Biochemist: The target is a thioredoxin family protein from Pseudomonadota.

Target sequence: MTTRGWIGATVLMLAGAGLALGWLSSRPSAARDLMLLYVGAEDCAPCRSWQGTEAMTFRASPEFARIVYREVKAPTLRDVLKDEYWPDDLRTYRDRLGRGAGVPLWLVIADERIVQQSFGESQWRNSVLPKIRSLIR

Starting binder: VIVIIHEIIQIILKRRIKSLLKQLKKQDGFYYLVDEDDEDDDYLYYYIEDMVKYYYPNSDNPIVKKLKKALKLKKISDIIFLIIVIIIIIA

The two are predicted to dock like this:
Amino acid sequence: MTTRGWIGATVLMLAGAGLALGWLSSRPSAARDLMLLYVGAEDCAPCRSWQGTEAMTFRASPEFARIVYREVKAPTLRDVLKDEYWPDDLRTYRDRLGRGAGVPLWLVIADERIVQQSFGESQWRNSVLPKIRSLIR
Amino acid sequence: VIVIIHEIIQIILKRRIKSLLKQLKKQDGFYYLVDEDDEDDDYLYYYIEDMVKYYYPNSDNPIVKKLKKALKLKKISDIIFLIIVIIIIIA
């Protein structure tokens, strides 16, 4: 085994690692791991109002294409927190809600951390949407 | 006498808190995830307290500010009453 052969193999491995690290570093920052989680019920009039108006506008918006949008919906308000409506990967966020939450509820999640939690139909335009826009800039 | 005064204060504060909550629900458009008809008054006020703490931190909303004050006054009234009862028992 020659010293030149060993150096050449080492340089190739470091170059490969450098390219992989560069490619990972060129990925958008942790701010790109943005998720909006909607929680609501079908027997909730403010929830239906948002779903029929602002949600449609949001789904067509540029902001929607830049985040992951997830929904938790139940037929009744009483059942919203039941396991059957919560995928396994979202249950950690359900556990963080605590007491005092209402619907329609939005969780703005960055890097698996809740950075904004708000509920109430008026809070969509006043709080949630501005927060989303600030994070994608 | 003291018990009666405390109960009157609690009734007044409970009515004000419920009125402010009704105004807030109308203004902001929401339903609780907790069944309000379960009507154990202590659980409702704990849920309202947590709501204000975790979902309305540093809120400029006048209704929320009034609600925070009323919840604080209710808690202070309970503490003062407890202290008075303890003093009477020791004496």

Structural biologist: Every structure and effect here is predicted, and none rests on a binding measurement.

Biochemist: Take Q27→L with Y55→K. What do the original binder residues touch?

Structural biologist: Q27, in helix 1, grazes target S122. Y55, in helix 2, lies against target G100, A101, Q117 and F119 and hydrogen-bonds to the L97 backbone. The mutant ranks far lower, with no reliable placement on the target. Lysine probably suits that largely nonpolar patch poorly, though the mutations cannot be separated. The starting design remains the template, our best so far.

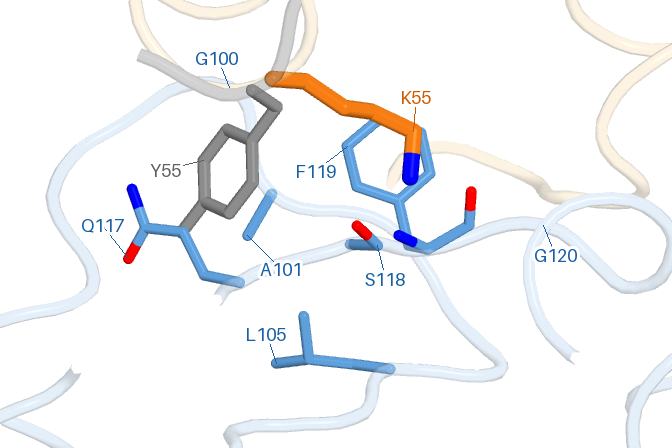
Y55→K on the template's pose near target G100, A101, Q117 and F119, with the old side chain gray, the new one orange and target residues blue. In every panel, a dashed line is a polar contact in that particular model; the text follows the consensus of the predictions, so the two can differ.

Biochemist: What about M51→G?

Structural biologist: M51, in helix 2, rests on target G100 and F119. The modelled interface deteriorates sharply, leaving no dependable pose. Glycine removes the nonpolar side chain and may also loosen the helix.

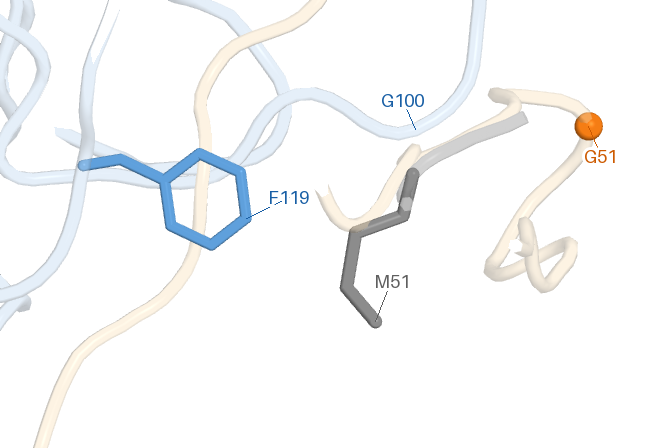
M51→G on the template's pose, beside target G100 and F119.

Biochemist: And Y46→E with Y55→F?

Structural biologist: Y46, in helix 2, only brushes target R99, while Y55 has the packing and hydrogen bond described earlier. This mutant ranks higher and becomes the template. E46 forms a salt bridge with R99, and F55 keeps the packing without the hydrogen bond. Binder Y43 now meets R99, and binder Y47 gains contact with target G100 and a hydrogen bond to the A101 backbone. Charge pairing plausibly helps, but this mutant alone cannot assign credit.

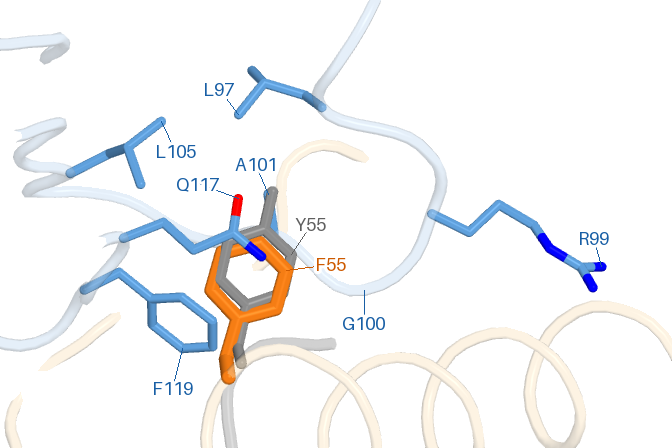
Y55→F among target L97, G100, A101, Q117 and F119.

Biochemist: What does I12→P do?

Structural biologist: I12 sits in helix 1, without lasting target contact. The predicted effect is neutral, so I12 stays. Proline makes no contact either, and although it usually disrupts helices, the ranking shows no cost.

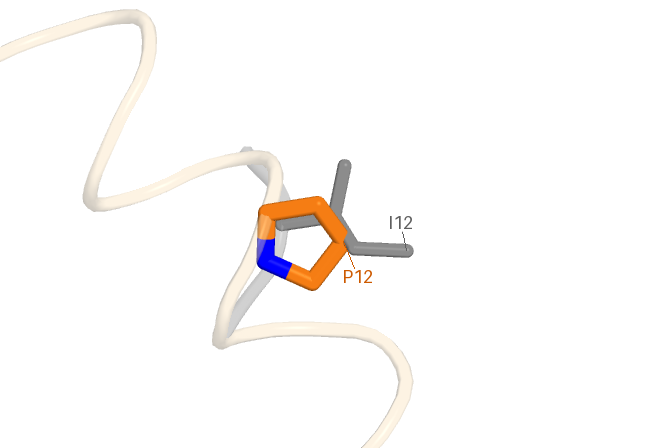
I12→P, with no target residue close enough to draw.

Biochemist: How about Y31→Q?

Structural biologist: Y31, in a binder loop, lies against target C44, P46 and L77, and its backbone hydrogen-bonds to that of V103. The predicted effect is strongly negative, and no trustworthy pose emerges. This template seems to need the ring's broad surface, and it keeps Y31.

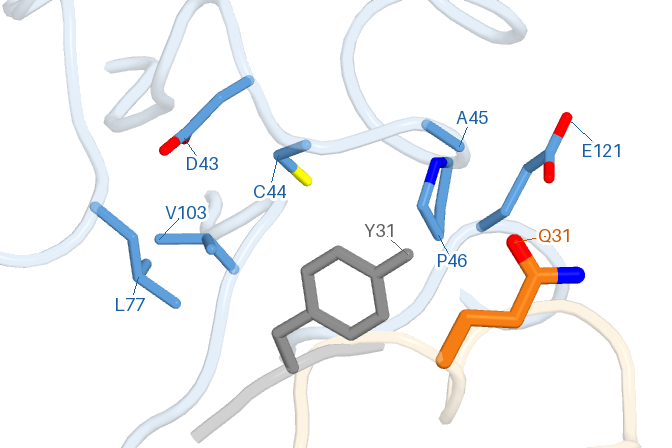
Y31→Q on the template's pose, near target C44, P46, L77 and V103.

Biochemist: Suppose F55→Y restores the hydroxyl.

Structural biologist: F55 covers target G100, A101, Q117 and F119. The ranking holds steady, and F55 stays. Tyrosine covers the same residues, so the ring appears to matter more than the hydroxyl. That points to Y46→E as the source of the earlier gain.

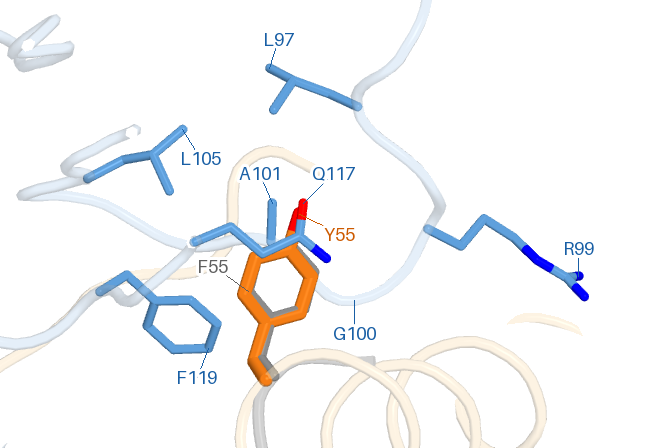
F55→Y beside target G100, A101, Q117 and F119.

Biochemist: What happens with Y32→L?

Structural biologist: Y32, in the binder loop, only skims target L77, G100, A101 and G102. The modelled interface improves, making this the new template. Leucine settles against target F119, so a compact aliphatic side chain probably reaches a hydrophobic partner that the tyrosine misses.

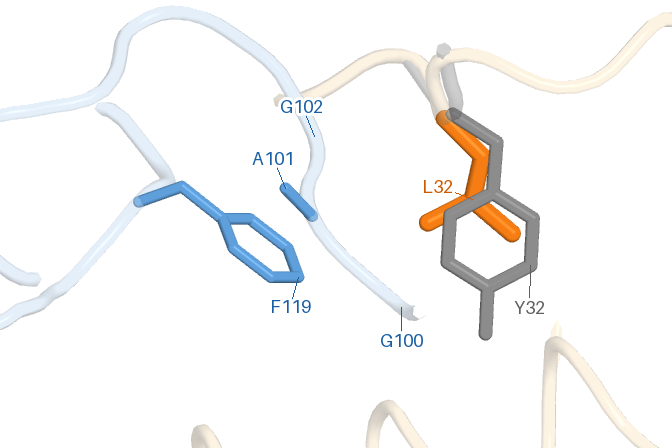
Y32→L near target G100, A101, G102 and F119.

Biochemist: And Y47→E combined with F55→Y?

Structural biologist: Y47, in helix 2, lies along target R99, G100 and A101, hydrogen-bonding to the A101 backbone. F55 touches its usual patch plus target L97. The mutant ranks lower and is dropped. E47 still touches R99 and hydrogen-bonds to the G100 backbone, but gives up the other packing. Y55 hydrogen-bonds to the L97 backbone, and binder L32 loses target F119. Since F55→Y alone is neutral on the previous template, losing the ring at 47 is the likelier cause.

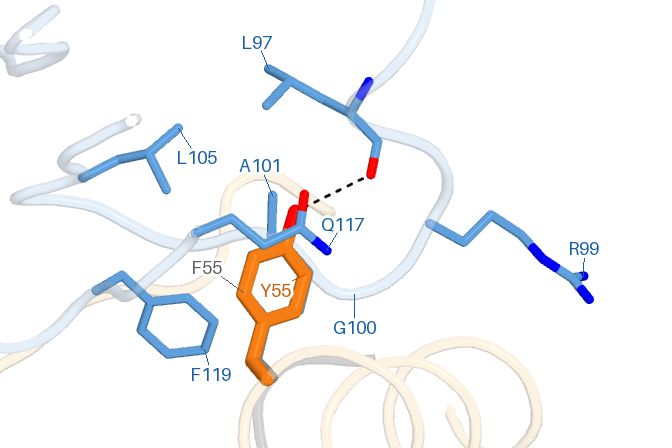
F55→Y near target L97, G100, A101, Q117 and F119.

Biochemist: How does Y31→Q fare with L32 in place?

Structural biologist: Y31 still contacts target C44, P46 and L77, with its backbone bonded to V103. Here the predicted effect is neutral, and the template stands. Glutamine keeps those contacts, and binder L33 picks up target L77. Only Y32→L separates this from the earlier Q31 mutant, so L32 may anchor the loop enough to make the ring dispensable.

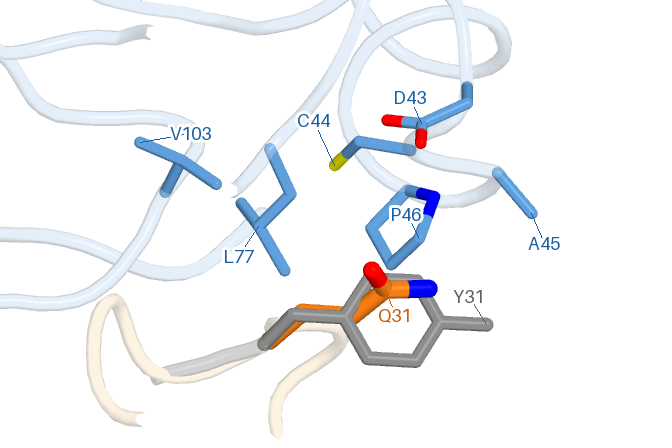
Y31→Q beside target C44, P46, L77 and V103.

Biochemist: What about Y54→N?

Structural biologist: Y54, in helix 2, hydrogen-bonds through its backbone to target Q117. The mutant ranks about level and is not adopted. Asparagine preserves that bond, which needs no particular side chain, and adds a hydrogen bond to the target's R99 backbone without evident benefit.

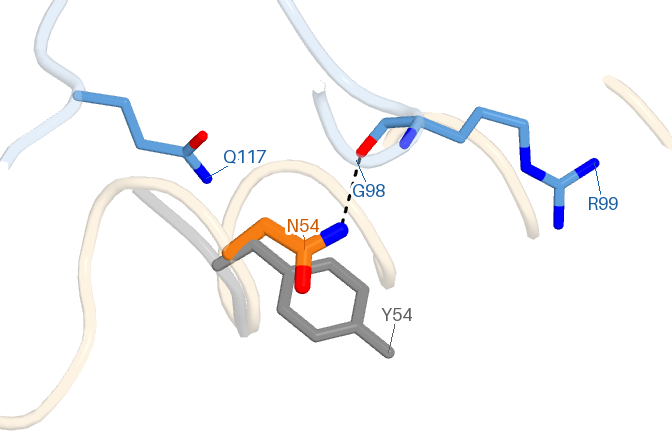
Y54→N near target G98, R99 and Q117.

Biochemist: And V1→G?

Structural biologist: V1, at the binder's amino terminus, has no persistent contact with the target. The predicted effect is positive, and G1 joins the template. Glycine has no such contact either, so the contacts leave this gain unexplained.

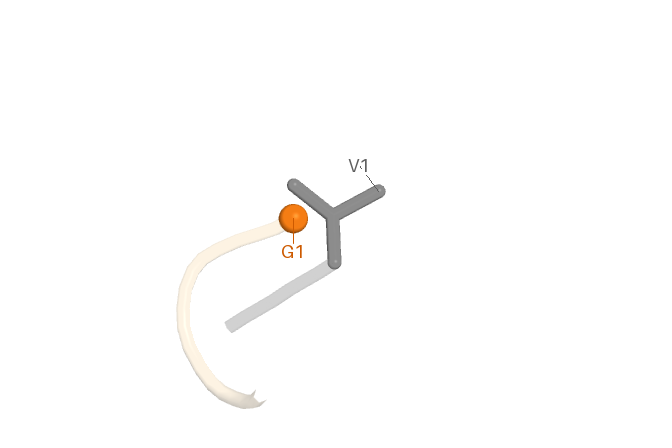
V1→G, with no target residue near enough to show.

Biochemist: What does Y54→N do in this background?

Structural biologist: Y54 again offers its backbone hydrogen bond to target Q117. The ranking hardly moves, so Y54 stays. N54 retains that bond and reaches the target's R99 backbone, while binder Y47 loses its packing on target A101. The side chain at 54 seems to contribute little.

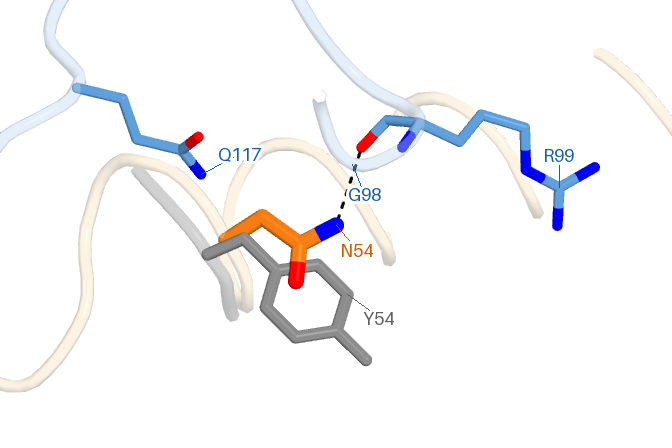
Y54→N alongside target G98, R99 and Q117.

Biochemist: How about K68→R?

Structural biologist: K68, in helix 3, does not engage the target. The modelled interface is essentially unchanged, and K68 is retained. Arginine preserves the charge and also finds no partner, which probably explains the indifference.

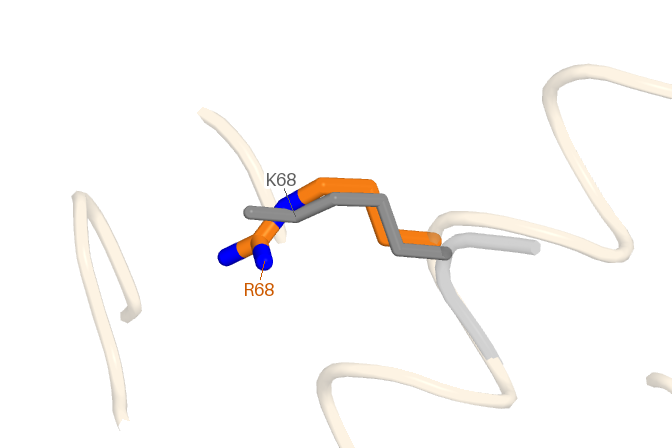
K68→R, with no target residue within drawing range.

Biochemist: What happens with M51→W?

Structural biologist: M51 sits against target G100 and F119. The modelled interface deteriorates, so methionine stays. Tryptophan touches the same residues, but contacts shift around it. Binder V34, Y54 and F55 gain packing on target R99, Q117 and L105, respectively. Binder D28 and L33 lose packing on target S122 and G102, and the E46 salt bridge to target R99 disappears. Taken with the glycine result, this suggests a site that needs filling but accommodates a flexible chain better than a bulky ring.

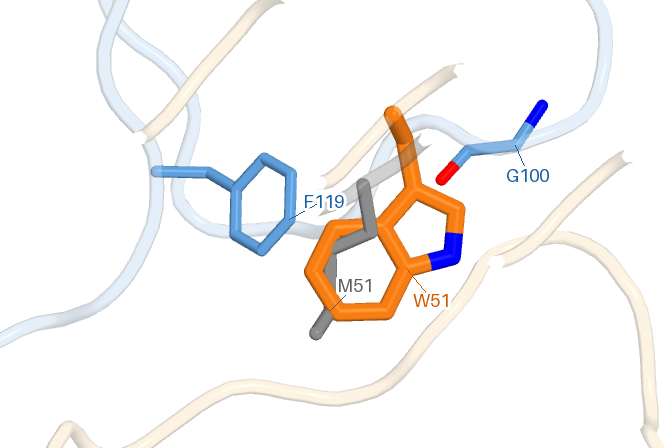
M51→W against target G100 and F119.

Biochemist: And K18→R?

Structural biologist: K18, in helix 1, makes no sustained target contact. The mutant ranks much like the template, which is kept. Arginine likewise stays out of the interface, as might be expected of a conservative swap there.

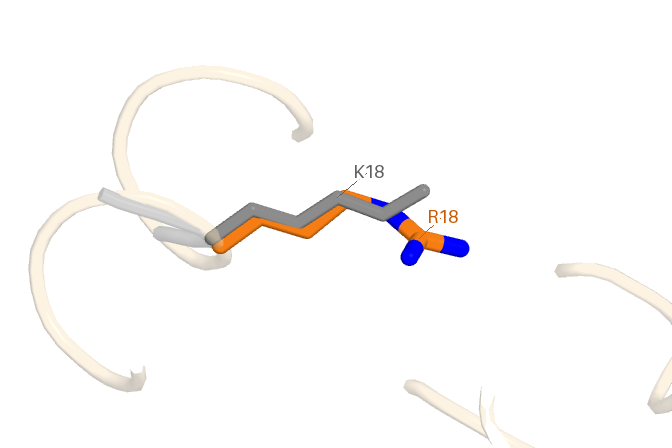
K18→R, with no target residue close enough to appear.

Biochemist: What does Y31→Q do with both G1 and L32 present?

Structural biologist: Y31 has its packing on target C44, P46 and L77 and its backbone bond to V103. The predicted effect is neutral, and Y31 remains. Glutamine holds C44, P46 and V103 but not L77, and binder F30 loses target G120. Again, the loop carrying L32 appears to tolerate losing the ring.

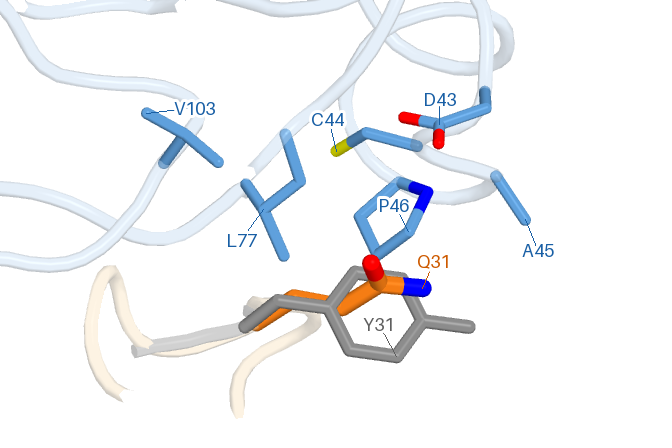
Y31→Q near target C44, P46, L77 and V103.

Biochemist: And L33→I?

Structural biologist: L33, in the binder loop, nestles among target V80, L81, A101, G102 and V103, with a backbone hydrogen bond to A101. The ranking is about the same, so L33 stays. Isoleucine keeps all of this and also reaches target L77, suggesting that either aliphatic shape suits this hydrophobic patch.

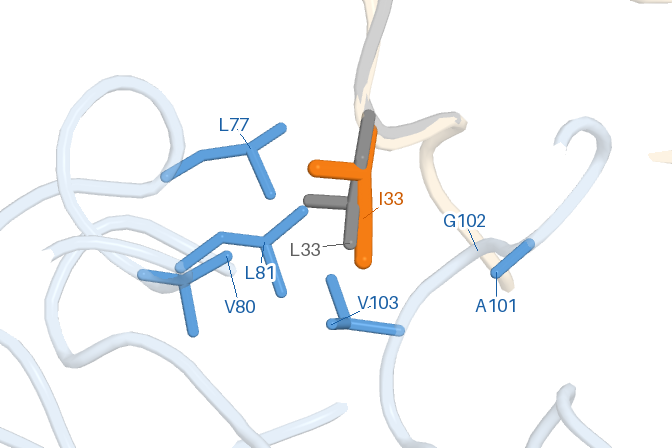
L33→I among target L77, V80, L81, A101, G102 and V103.

Biochemist: Which design comes out best overall?

Structural biologist: The one carrying V1→G, Y32→L, Y46→E and Y55→F. It ranks far higher than the start, and its interface is predicted with confidence.

Its sequence: GIVIIHEIIQIILKRRIKSLLKQLKKQDGFYLLVDEDDEDDDYLYEYIEDMVKYFYPNSDNPIVKKLKKALKLKKISDIIFLIIVIIIIIA

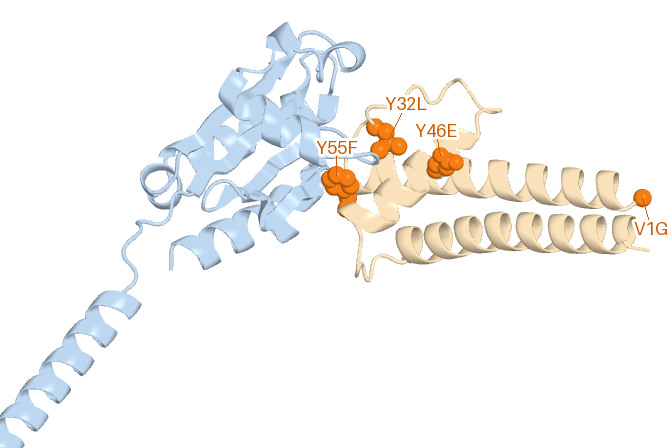
The final complex, with the target pale blue, the binder pale orange and side chains that differ from the start as orange spheres.

Biochemist: So what does this target want from a binder?

Structural biologist: The predictions favor a binder segment from 28 to 33 that pairs its backbone with the target's: D28 with E121 and S122, G29 with E121, Y31 with V103, and L33 with A101. Binder F30 and L32 supply nonpolar packing on target F119, and position 33 takes leucine or isoleucine against target V80 and L81. Tyrosine is the safer choice at 31, since glutamine is tolerated only in templates with L32.

In helix 2, they favor acidic E46 and D50 facing target R99, tyrosine at 47 along target R99 to A101, methionine at 51 on target G100 and F119, and phenylalanine or tyrosine at 55. Position 54 accepts tyrosine or asparagine, and glycine is preferred at position 1 for no evident reason.

They argue against glycine or tryptophan at 51. Lysine at 55 and glutamate at 47 also look best avoided, though each appears only alongside another mutation.